Fitting a nanobody to a copper chaperone

How does a binder grip a surface where oily side chains lie among charged ones? It must shelter the hydrocarbon from water while leaving each charge either solvated or paired. That is the problem posed by a mostly helical site on a copper chaperone from Acidobacteriota. None of these binders has been made or assayed; their structures and binding effects are all predictions.

Target: MMPLDVLFGYAEHPTERCMLAINNLSEVYGIRAVRVDESARQVRVEFDATRLTRVIVQQLLRRTGLDITGEISLIPPQPAPKTDTQPEQPAVR

Starting nanobody: QLQLVESGGGLVQAGGSMRLSCAASRNIVDYDVGWHRQAPGKQRELVAKIWLGLTDYADSVKGRFTISRDNTKNTVYLQMNSLKVEDTAVYYCAATDPYGEEPYWGQGTQVTVSS

Predicted complex (target, then binder):
Amino acid sequence: MMPLDVLFGYAEHPTERCMLAINNLSEVYGIRAVRVDESARQVRVEFDATRLTRVIVQQLLRRTGLDITGEISLIPPQPAPKTDTQPEQPAVR
Amino acid sequence: QLQLVESGGGLVQAGGSMRLSCAASRNIVDYDVGWHRQAPGKQRELVAKIWLGLTDYADSVKGRFTISRDNTKNTVYLQMNSLKVEDTAVYYCAATDPYGEEPYWGQGTQVTVSS
């Protein structure tokens, strides 16, 4: 098992129908946890990356009726590189 | 390989009730599962479907039929109430994995509604 955690944003408040399906997502083989933060319009999914992919998890969420706007990075963006910076490894935007 | 076996069909009087079962050979909790029916000389039609608790029904059966699932038995049910002669058909179970490949089909069970 290889646990992975992803965060998605969504645009519209979920309907009761959508929340029913989201609450049942934990029944899907490979889904470990689903947590909805309605104040932030975000949903966090913990899953087994040996069984599911980020793309499949996003597709499952969209099938519930959730209006996913995109994945939110759990790793903060790196600062823009400076001209005289001496990085230990290549900078990534 | 997934196998589906329908059961519960038979002869019933109009106005009566019947429950069909679709037993799967393995876990199908995340599958899109549907009941279809085909009357003689008619095209096969979707009757009801269920995915993660979301249900949808053909207009001709809304309010009379209920699809449900028991994950502990890998079984999907179709409860049919207020049956009509026009509900007479062979009923098929179909299950499609979450990636949308070709559905798996059962062999069907006959439902005959007599007046």

Numbering runs sequentially along each chain, rather than by an antibody scheme. At the start, the binder's CDR2 loop lays W51 against target R63 and T64, L52 against A21, N24, L25 and V28, and L54 against R17 and A21. Binder D32, D56 and R69 form salt bridges with target R63, R17 and E27, respectively. Each mutant is compared with the parent, the best design so far, and its substitutions are kept only where stated.

What happens with P98V, in the binder's CDR3?

Prediction: The mutant ranks better and becomes the parent. Proline only grazes target L60 and R63, whereas valine settles against I56 and L60, a nonpolar patch that plausibly suits its branched side chain. Binder D30 and Y99 also gain hydrogen bonds to the target backbone at Y29 and R51, while binder R69 loses its salt bridge.

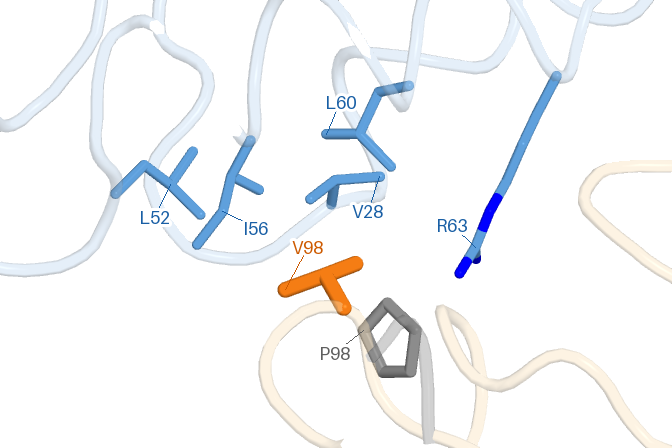
P98V, with the old side chain gray, the new one orange, and target residues including I56, L60 and R63 blue. Here and below, any dashes link polar atoms that lie close in one sampled model; the text goes by what most predictions agree on, which may be fewer bonds.

What about L54T in CDR2 together with Y99F in CDR3?

Prediction: The pair is expected to reduce affinity sharply. In the parent, L54 covers target R17 and A21, while Y99 touches I56 and hydrogen-bonds to the R51 backbone. The mutant cannot be placed reliably on the target, so there are no new contacts to interpret.

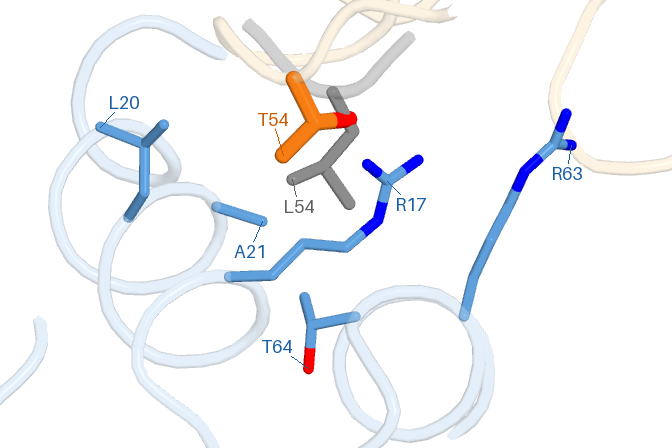
L54T, shown with target R17, L20 and A21.

And Y99F alone?

Prediction: It ranks worse. Phenylalanine still meets target I56 but lacks the hydroxyl that bonds to R51, and binder V98 slips off I56. Since this mutant keeps a defined position, L54T probably contributes to the larger loss of the previous pair.

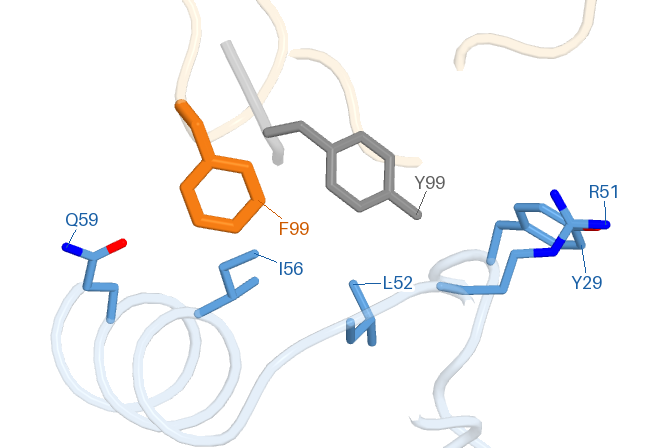
Y99F, shown with target R51, L52 and I56.

How do aromatic rings fare in CDR1 and CDR2, with V29Y and L54W?

Prediction: The effect is strongly negative. The parent's valine rests on target E27 and its leucine on R17 and A21, but no dependable arrangement emerges with the rings. Crowding is possible, though neither substitution can be singled out.

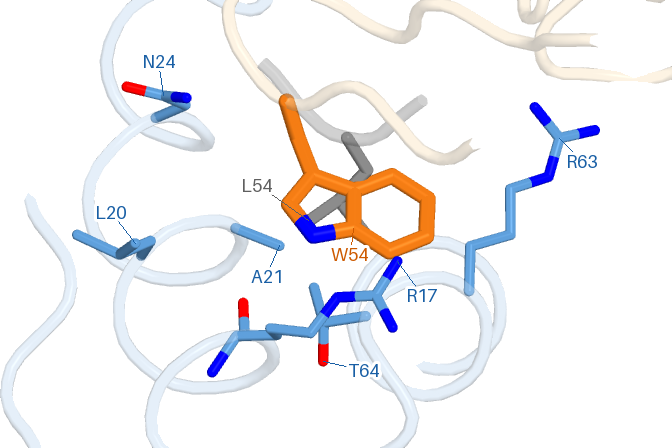
L54W beside target R17, L20, A21 and N24.

What follows from V29I in CDR1 plus W51F in CDR2?

Prediction: Together they are predicted to diminish binding. Isoleucine keeps the contact with target E27. Tryptophan spans target L60, R63 and T64, whereas phenylalanine reaches only R63, suggesting that ring area matters. Binder L52 also leaves target V28, and the hydrogen bonds from binder D30 and Y99 disappear.

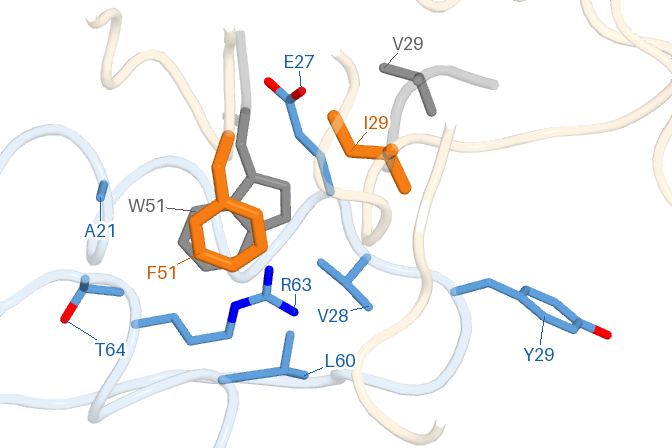
W51F and V29I, with target E27, L60, R63 and T64.

What does Y99V do to the fit of CDR3?

Prediction: The ranking is essentially unchanged. Valine gives up tyrosine's hydrogen bond and its contact with target I56, leaning on R51 instead, while binder V98 trades I56 for V28. This repacking may supply compensation that phenylalanine does not.

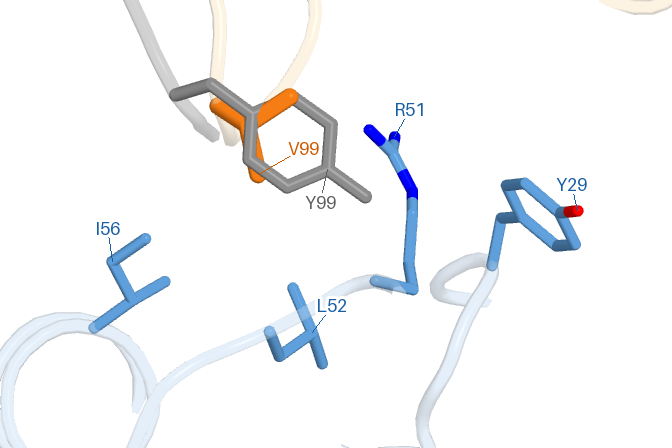
Y99V near target Y29, R51, L52 and I56.

Suppose CDR2 receives both L52V and L54F: what then?

Prediction: The mutant ranks far worse. The parent's L52 fits against target N24, L25 and V28 and makes a backbone hydrogen bond to N24, while L54 lies over R17 and A21. Shortening one leucine and enlarging the other may spoil that fit, but the modelled complex is too uncertain to show how.

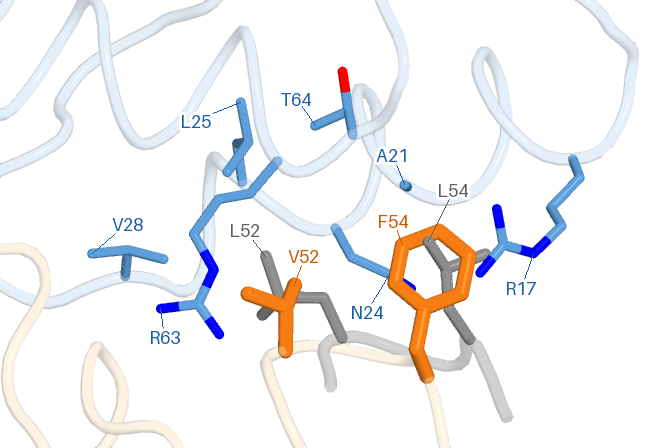
L52V and L54F, with target R17, A21, N24, L25 and V28.

What if the negative charge in CDR2 moves, through L54E and D56W?

Prediction: This is computed to be highly unfavorable. The substitutions remove both the leucine over target R17 and A21 and the aspartate paired with R17. Glutamate could in principle take over that pairing, yet no credible bound structure results.

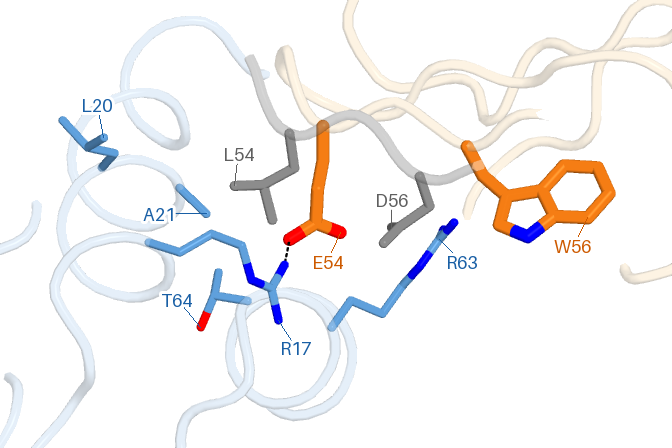
L54E and D56W, with target R17, L20 and A21.

How does CDR2 respond to G53N?

Prediction: The effect is about neutral. Glycine merely brushes target L20 and N24; asparagine contacts L20 and A21 and hydrogen-bonds to the A21 backbone, and binder W51 reaches target L25. Losses seem to offset these gains: binder L52 gives up its N24 hydrogen bond and V28 contact, and D56 its salt bridge.

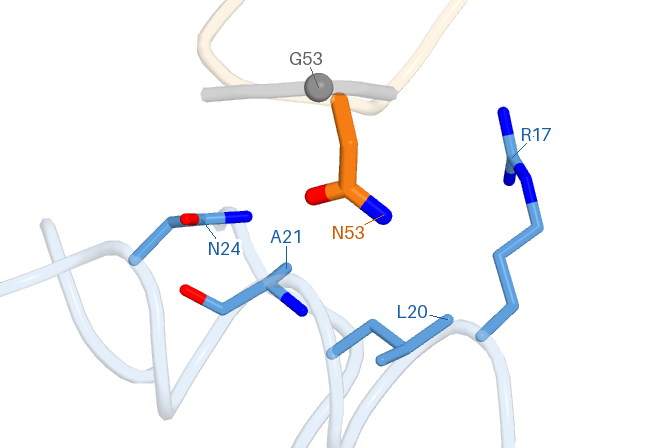
G53N among target R17, L20, A21 and N24.

What happens when D56W in CDR2 accompanies V98I in CDR3?

Prediction: The mutant ranks roughly level with the parent. Tryptophan forfeits the salt bridge to target R17 and finds no lasting partner, while isoleucine keeps L60 and exchanges I56 for V28. The bridge thus appears dispensable here, which points to L54E as the likelier problem in the earlier pair.

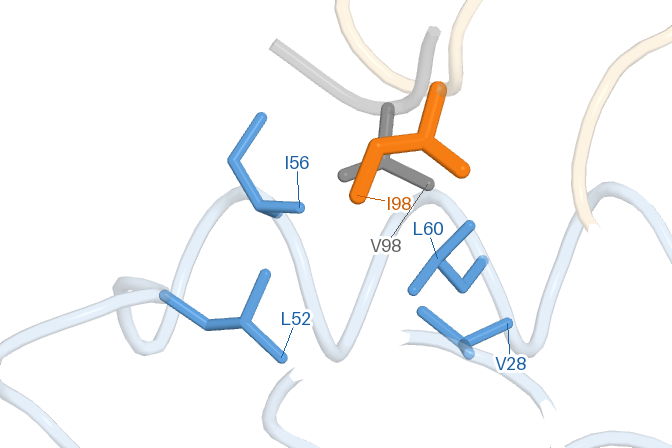
V98I, shown with target V28, I56 and L60.

Where does L54F in CDR2 with Y99R in CDR3 leave the design?

Prediction: A large drop in affinity is expected. The parent's leucine lies on target R17 and A21, and its tyrosine engages R51 and I56. With the mutant's placement unresolved, contacts cannot explain the result, though L54 is again replaced.

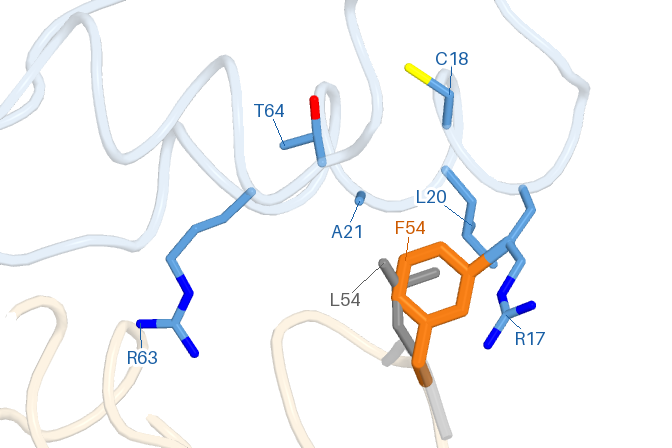
L54F beside target R17, C18, L20 and A21.

What comes of trimming CDR1 with V29A and D30G?

Prediction: The pair is predicted to boost binding, and both join V98 in the parent. Alanine still meets target E27, while glycine loses aspartate's hydrogen bond to target Y29 and only skims V28. Binder framework residue N71 regains a hydrogen bond to E27, but binder L52 leaves V28 and T55 loses its backbone hydrogen bond to R17. A smaller, more flexible loop may seat more easily; the contacts alone do not account for the gain.

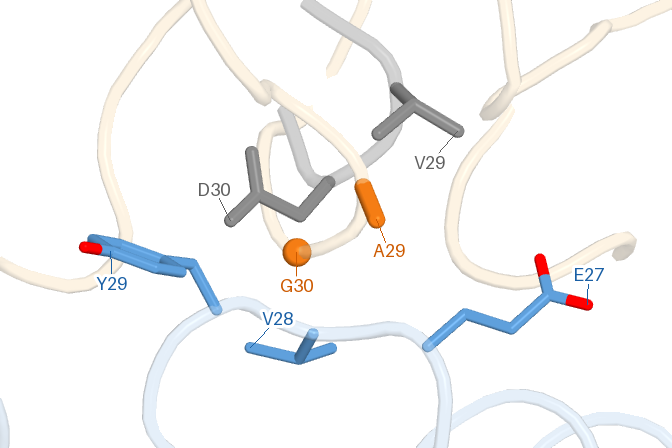
D30G and V29A, with target E27, V28 and Y29.

What about introducing amides, T55Q in CDR2 and E101N in CDR3?

Prediction: The combination is computed to be favorable, and both are carried forward. Position 55 only grazes target R17 before and after, position 101 has no stable partner in either form, and binder N71 loses its bond to E27. Nothing in these contacts explains the improvement or shows which substitution is responsible.

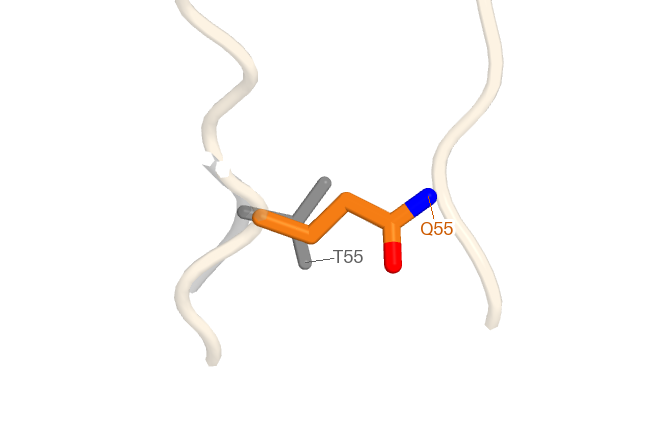
T55Q, with no target residue near enough to draw.

How do L52W and L54F sit together in CDR2?

Prediction: They rank much worse. The parent's leucines cover a helical stretch of target R17, L20, A21, N24 and L25. Broad, rigid rings may follow that surface poorly, although there is no trustworthy model of the mutant complex to confirm it.

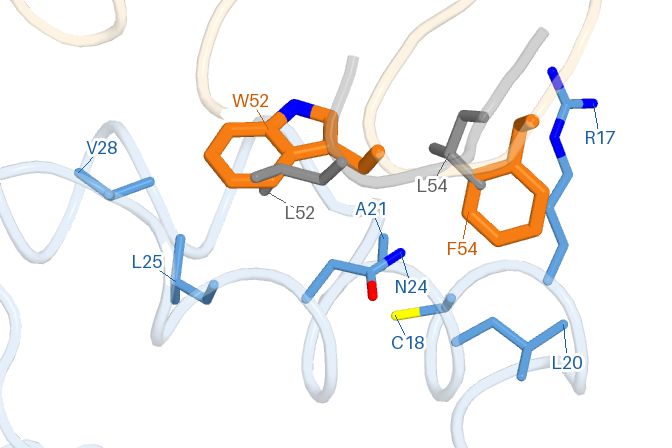
L52W and L54F along target R17, L20, A21, N24 and L25.

What is the effect of G30T in CDR1 with L52I in CDR2?

Prediction: It is strongly negative. Threonine presses on target V28 and L60, whereas glycine hardly reaches the surface, and binder W51 gains L60. Isoleucine keeps A21, N24 and the backbone hydrogen bond but loses L25. Binder V98 also leaves V28, and Y99 loses its bond to R51. The added contacts may therefore come at the expense of more useful ones.

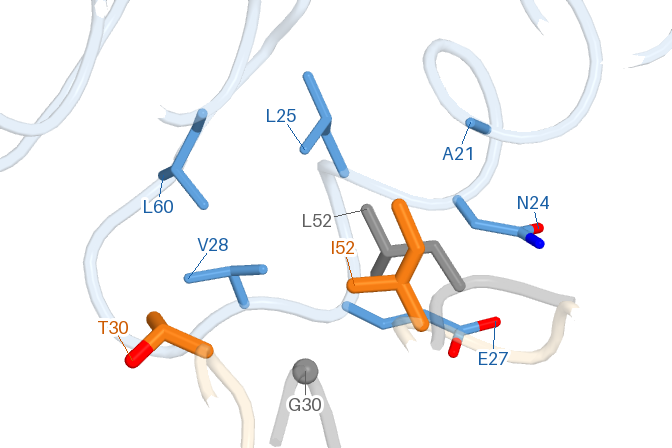
L52I and G30T, with target N24, L25, V28 and L60.

How does A29S in CDR1 fare alongside V98P in CDR3?

Prediction: The mutant ranks worse. Serine loosens alanine's contact with target E27, and proline keeps V28 but loses L60. This agrees with the earlier preference for valine over proline, although serine may share responsibility.

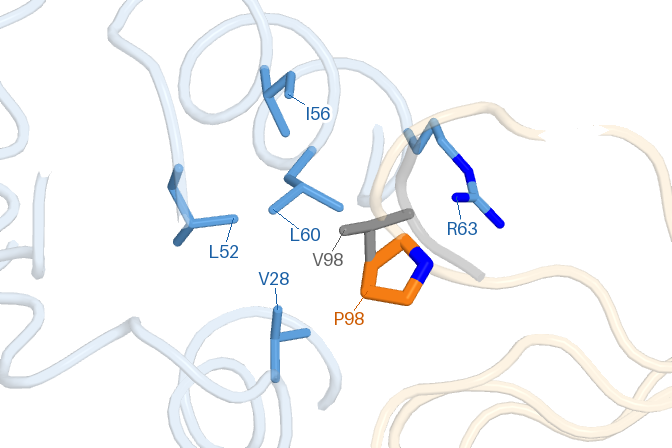
V98P, shown with target V28, I56 and L60.

The best design overall carries V29A, D30G, T55Q, P98V and E101N. It ranks far better than the start, and its interface is modelled with confidence.

Final nanobody: QLQLVESGGGLVQAGGSMRLSCAASRNIAGYDVGWHRQAPGKQRELVAKIWLGLQDYADSVKGRFTISRDNTKNTVYLQMNSLKVEDTAVYYCAATDVYGNEPYWGQGTQVTVSS

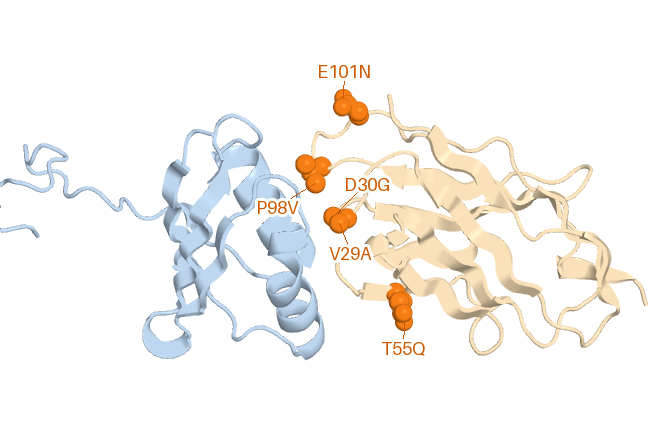
The final complex, with the target pale blue, the binder pale orange, and side chains that differ from the start as orange spheres.

What, then, does this target want? The predictions favor a hydrophobic CDR2 of particular shape: the broad ring of W51 over target R63 and T64, binder L52 against A21, N24 and L25, and L54 against R17, L20 and A21. In CDR3 they favor a branched aliphatic residue at 98, facing target V28 and L60. At 99, tyrosine bonds to the target's R51 backbone and rests on its L52 and I56; valine does about as well, but phenylalanine does not. In CDR1, the small pair A29 and G30 is preferred. Binder D32 and D56 pair with target R63 and R17, though the former is never varied and the latter seems replaceable.

Above all, the predictions argue against replacing the binder's leucines at 52 and 54. Every mutant that does so ranks far worse, with the caveat that each carries a second substitution. They also discourage proline at 98, and suggest that a new contact should be judged together with whatever it displaces.